# Editing a nanobody against HypA

The target is the hydrogenase maturation factor HypA: MHELSLCQALIDQVTRIATDHGASRVDRILLKVGPLSGVEPSLLQHAYPLAATGTIAESAELVIEPAEIRVHCHTCGADTQATANRLLCGACGSFHTRLTSGDEMLLANLELIVPDQEDADR

The starting nanobody, numbered sequentially along its chain, is: DVQLVESGGGLVQPGGSLRLSCAASGRTVSSYTMGWFRQAPGKEREFVVAIYRLSDTTDAVSLEGRFTISRDNAKNTVYLQINSLRPEDTAVYYCASSRKIYINNFSYADDVDYWGQGTLVTVSS

In silico complex, binder last:
């Protein structure tokens, strides 16, 4: 399953970052996912607990923020929102457009928890 | 107990500068996220700037470069340098400490472990 493999890669990256910062736990992961990325957010959410079990990120909240599909028009120069199946300029309707967002999957934010020395058990 | 004590607030003229201090006890300022928040009258408390655990000695800068956080590990103290003061900067300024590290952005007051009592900055019109 592509989404499980993506979750495994994400958790590997997050674990490396968390270890470099001396964190004991990953609290929250924010992804930005475009509709044209080839990634289905609901499937990613479903696969995440399977990949995260037994890792530093097991209890982390996975938050997925959708990205808009946007294009740059070569005919009129406008930057407008578009739909996935047409990629037309929202201002003039031209097909002569270039995708500027909507195909990404990005780790946008990461929240980590470090151990609190005052709370150490005695 | 962790205790954060702010000082250095007062009345300043527009365009002026002010340096706030936060003396910490019970928590080493280099080992945790340290930050500044502010609350203007009738507004919610808002994030200003933070310096994260294990960051290098470079100061963090916020709000168009007008606010700089720094720390002095020997004195276990963090500072907020406020430049080019404007009347809208009038607020109670709070020192904050958190075990949470934010890799890209920090904006959540609910994640703060400890707050100071605050110091009032008033910018005259």

All structures and effects on binding described here are computed rather than measured.

## CDR3 along the target strand

The first mutant, I101V/I103V, scores below the starting design. Both CDR3 isoleucines make backbone hydrogen bonds to a HypA strand, with Ile101 resting against target His21 and Val114, and Ile103 against Ile17, His21, Leu110 and Leu112. The mutant has no reliable modelled pose, perhaps because valine, one carbon shorter, fills this largely nonpolar surface less well.

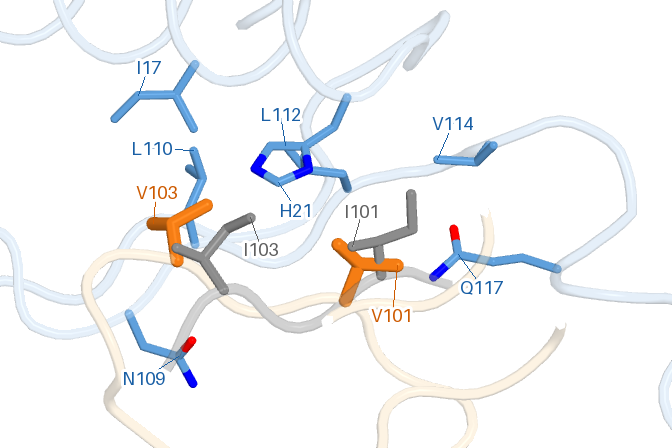
I101V/I103V near target His21, Leu110 and Val114, with old side chains gray, new ones orange and target residues blue. These views use one predicted model apiece and draw its polar contacts as dashes; some don't hold up in repeat predictions, and the text doesn't count them.

With R27K/I103V/Y114V, predicted affinity falls. Besides shortening Ile103, the edits replace binder Arg27, which forms a salt bridge with target Asp116, and binder Tyr114, which has no stable contact. The new complex is too uncertain to show which edit matters.

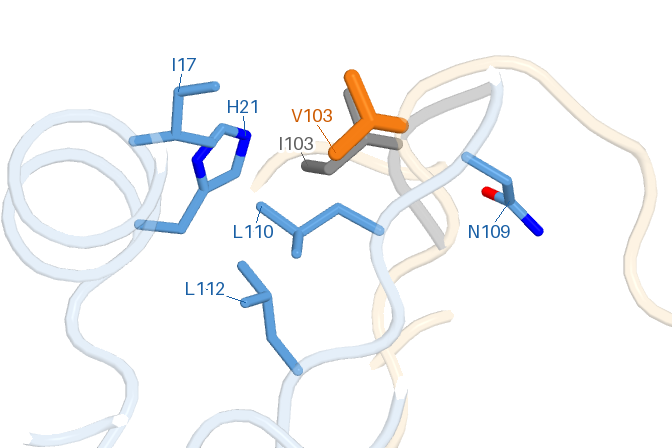
I103V beside target Ile17, His21, Leu110 and Leu112.

I103V/N104H also scores below the starting design. Binder Asn104 originally hydrogen-bonds to the backbone of target Ala108 and lies against Asn109. A bulkier histidine may not reproduce that geometry, but its contacts are unresolved, and I103V could explain the drop by itself.

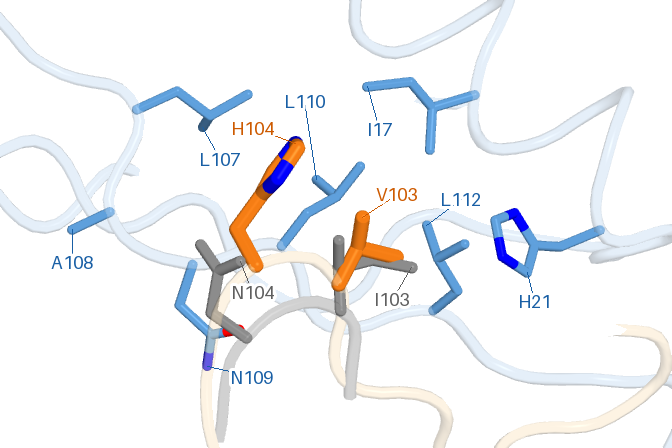
I103V/N104H near target Ile17, Ala108, Asn109 and Leu110.

Predicted affinity falls for G26L/R53S/I101V. Binder Gly26 has no lasting contact, whereas Arg53 in CDR2 hydrogen-bonds to the backbone of target His21 and touches Val114. Ile101 meets those same residues, so shortening both side chains may uncover a shared patch, although no dependable pose confirms this.

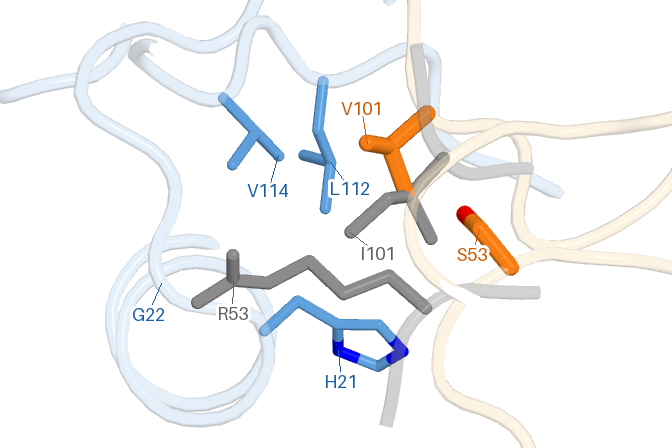
I101V and R53S around target His21, Gly22 and Val114.

The mutant I101Y/Y102F/Y108T scores below the starting design. Binder Tyr102 lies against target Glu111, and binder Tyr108 grazes Arg28 and Glu111. The edits remove the hydroxyl of the former and the ring of the latter, while a tyrosine may crowd the space Ile101 occupies. The mutant's placement is uncertain.

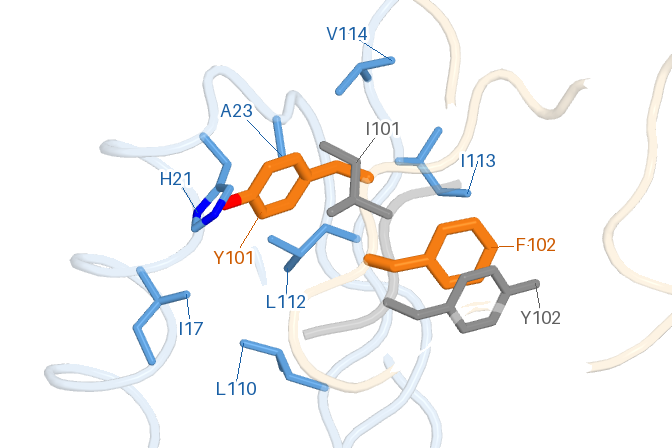
I101Y and Y102F, laid onto the earlier design's pose, near target His21, Leu112 and Val114.

For Y32R/I101T/I103M, predicted affinity falls, leaving the starting design as the current lead. Binder Tyr32 in CDR1 contacts target Val114 and Asp116 and hydrogen-bonds to the Gln117 backbone. Arginine could in principle pair with Asp116, but no clear pose emerges. Polar threonine and flexible methionine may also be poor substitutes for the isoleucines.

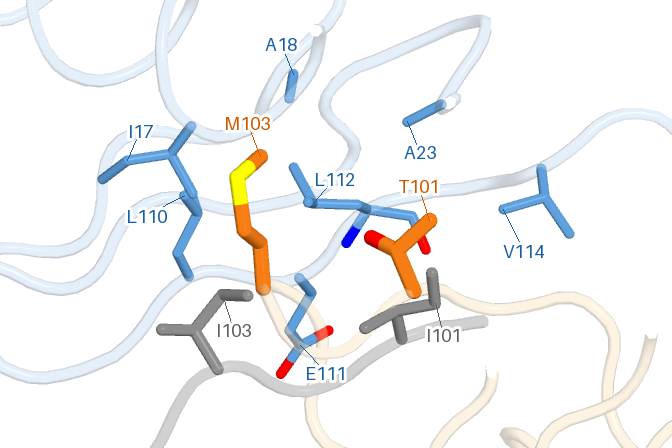
I101T and I103M, superimposed on the earlier design's pose, near target Ile17, Leu112 and Val114.

## Around target Arg28 and Glu111

With T58Y/Y108R, predicted affinity rises sharply, and this mutant becomes the current lead. Where binder Tyr108 only brushes the target, Arg108 forms a salt bridge with Glu111, despite the like charge of target Arg28 nearby. Binder position 58 makes no steady contact before or after, so the salt bridge is the likelier cause, though neither edit is tested alone.

Elsewhere, binder Leu54 now meets target His21, Asn105 meets target Asn109, and Arg99 gains a hydrogen bond to the target's Val114 backbone. The salt bridge from binder Arg27 to Asp116 is lost.

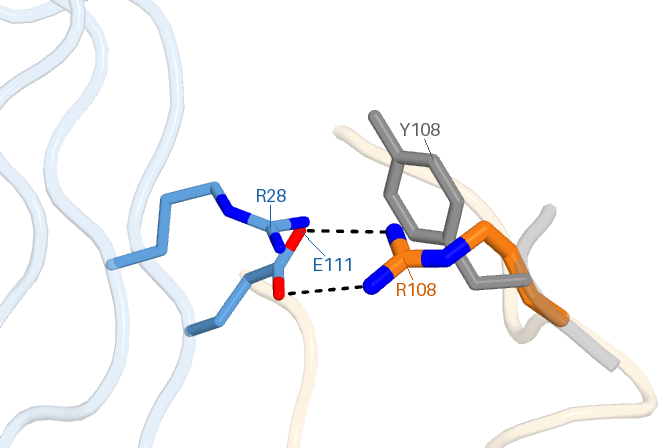
Y108R beside target Arg28 and Glu111.

## The patch at target His21 and Val114

Y32H/I101A scores far below the current lead. In the lead, binder Tyr32 touches target Val114 and Gln117, while Ile101 covers His21 and Val114. Alanine removes most of a nonpolar side chain and histidine offers a smaller ring, so both may loosen the packing around Val114. The mutant cannot be placed with confidence.

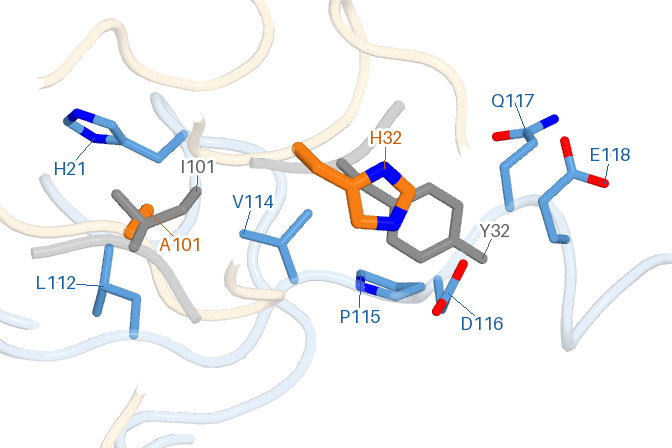
Y32H/I101A near target His21, Val114, Asp116 and Gln117.

Predicted affinity falls steeply with R53Y/I101D. Binder Arg53 only skims target His21 and Gly22 in the current lead, which casts suspicion on Asp101. A carboxylate would be costly to bury against target Val114, but this remains an inference, as the new contacts are unresolved.

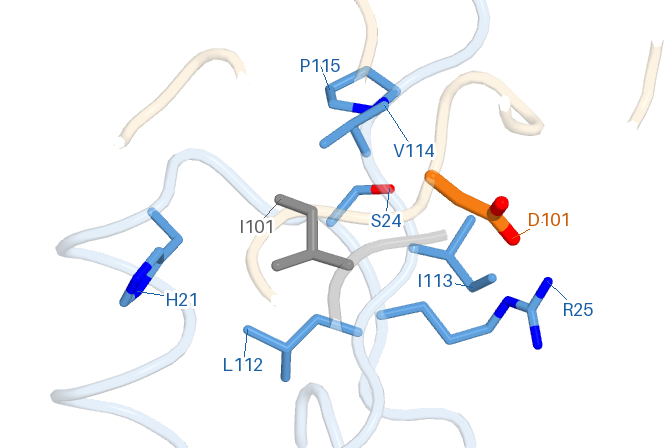
I101D, laid onto the earlier design's pose, near target His21, Leu112 and Val114.

## CDR3 beside target Asn109 and Glu111

N105G/S107M/D111S scores above the current lead and replaces it, carrying T58Y/Y108R along. Binder Asp111 sits close to target Glu111, and the neutral serine, which touches it only lightly, plausibly relieves the repulsion. Binder Gly105 trades asparagine's packing on target Asn109 for glancing contact with Ala108 and Asn109, while binder position 107 has no steady contact either way.

Binder Asn104 now hydrogen-bonds to the backbone of target Leu107, and the backbone of Phe106 to target Asn109, perhaps because glycine lets the loop adjust. Ile103 regains contact with target Ile17, while Tyr32 and Arg99 lose some contacts around target Val114. No single edit can take the credit.

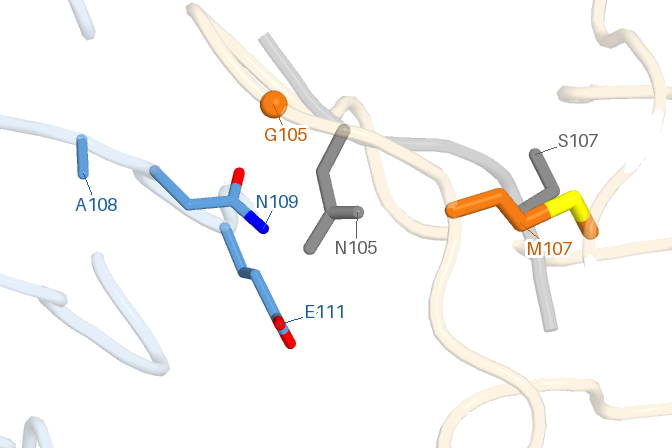
N105G and S107M near target Ala108, Asn109 and Glu111.

## The strand pairing and its flanks

Made on this lead, I101V/I103V gives a fall in predicted affinity. Here the pose is clear enough to read: the valines keep their backbone hydrogen bonds to target Leu112 and Leu110, and Val101 still touches Val114. Binder Val103 reaches target Ile17 and His21 but no longer packs against Leu110, suggesting that isoleucine's extra carbon adds something backbone pairing cannot supply.

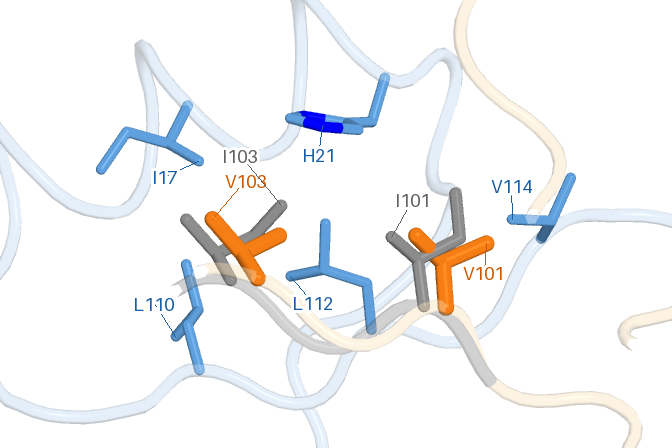
I101V/I103V among target Ile17, His21, Leu110, Leu112 and Val114.

R99H/N104I/G105P scores far below the current lead. Binder Arg99 makes only faint contacts, including with target Ile113 and Asp119, while Asn104 bonds to the Leu107 backbone. An isoleucine side chain cannot make that bond, and proline may forbid the loop shape that glycine allows. No trustworthy pose is available to separate these explanations.

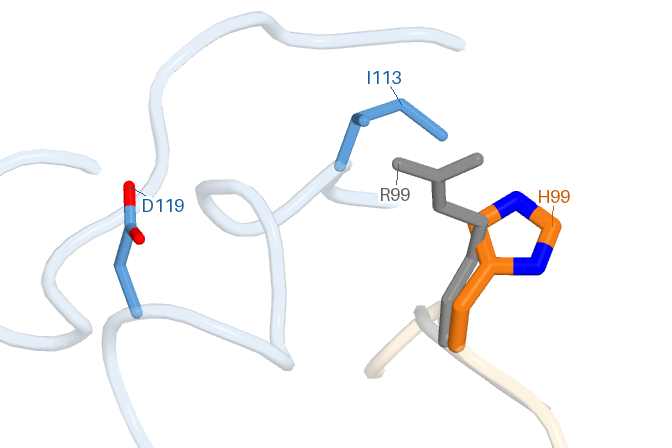
R99H near target Ile113 and Asp119.

A large fall in predicted affinity follows I103A/G105P/S111A. Alanine probably cannot span target Ile17, His21 and Leu110 as binder Ile103 does, and proline again restricts the loop. Binder Ser111 has little contact to lose, though the mutant's own interface is undetermined.

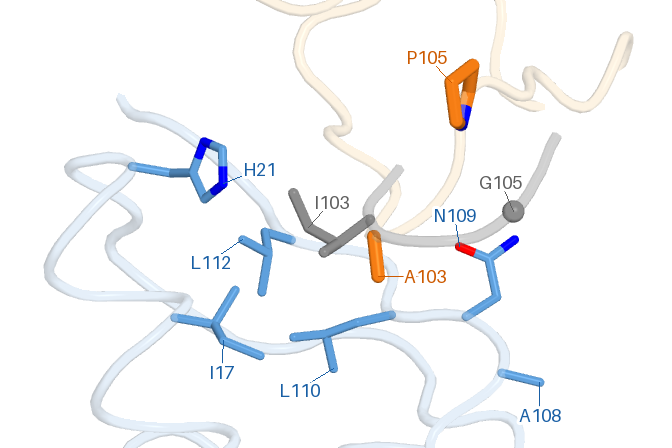
I103A and G105P near target Ile17, His21, Asn109 and Leu110.

The mutant Y32N/I101N/S111R scores far below the current lead and has no settled pose. In the lead, binder Tyr32 lies against target Asp116 and hydrogen-bonds to it, and Ile101 packs against Val114. Small, polar asparagines may do neither job well. Binder Arg111 might attract target Glu111, but any such benefit does not rescue the combination.

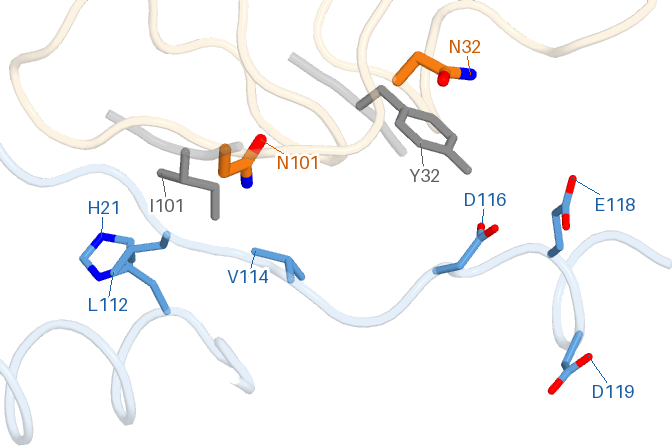
Y32N and I101N near target His21, Val114 and Asp116.

With Y32D/I103S/N104P, predicted affinity falls sharply, and the current lead stands. The new contacts are uncertain, but each edit has a plausible cost. Binder Asp32 could repel target Asp116, Ser103 offers a small polar group to a nonpolar patch, and Pro104 cannot donate a hydrogen bond to the target's Leu107 backbone.

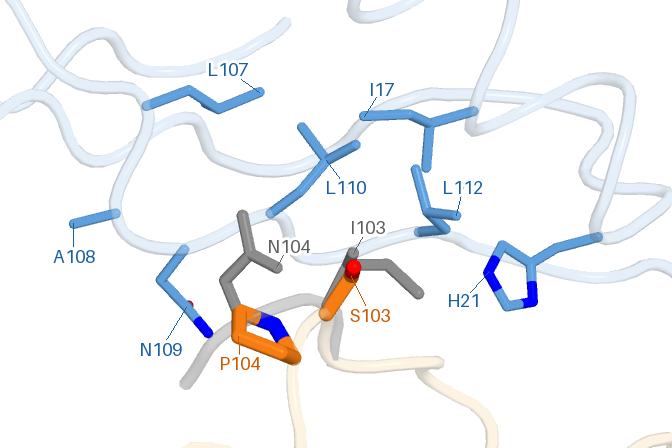
I103S and N104P near target Ile17, His21, Leu107 and Leu110.

## The whole interface

The best design carries T58Y/N105G/S107M/Y108R/D111S and scores far above the start, with moderate confidence in its predicted interface. Its sequence is: DVQLVESGGGLVQPGGSLRLSCAASGRTVSSYTMGWFRQAPGKEREFVVAIYRLSDTYDAVSLEGRFTISRDNAKNTVYLQINSLRPEDTAVYYCASSRKIYINGFMRADSVDYWGQGTLVTVSS

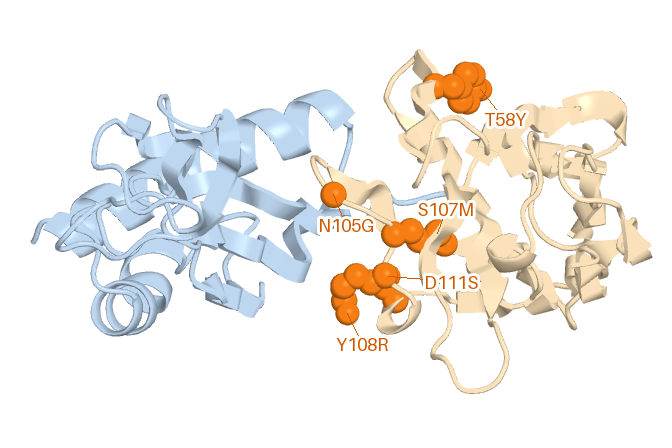
The final complex, with HypA pale blue, the nanobody pale orange and side chains that differ from the start as orange spheres.

The predictions favor a CDR3 that pairs its backbone with HypA Leu110 and Leu112, with isoleucines at binder positions 101 and 103 covering target Val114, Ile17, His21 and Leu110. Every mutant that replaces either isoleucine scores below its lead, although none changes just one residue.

Beside this core, the favored design answers the target's acidic residues with positive charge. Binder Lys100, never edited, forms salt bridges with target Asp27 and Glu111, binder Arg108 also pairs with Glu111, and binder position 111 is a neutral serine. At the flanks, the binder has an aromatic hydrogen-bond donor, Tyr32, at target Asp116, and an amide, Asn104, at the target's Leu107 backbone, followed by flexible Gly105.

The predictions argue against smaller, polar or charged side chains in place of the isoleucines and, more tentatively, against tyrosine at 101 or methionine at 103. They also suggest avoiding proline at binder positions 104 and 105, and acidic side chains facing target Glu111 or Asp116.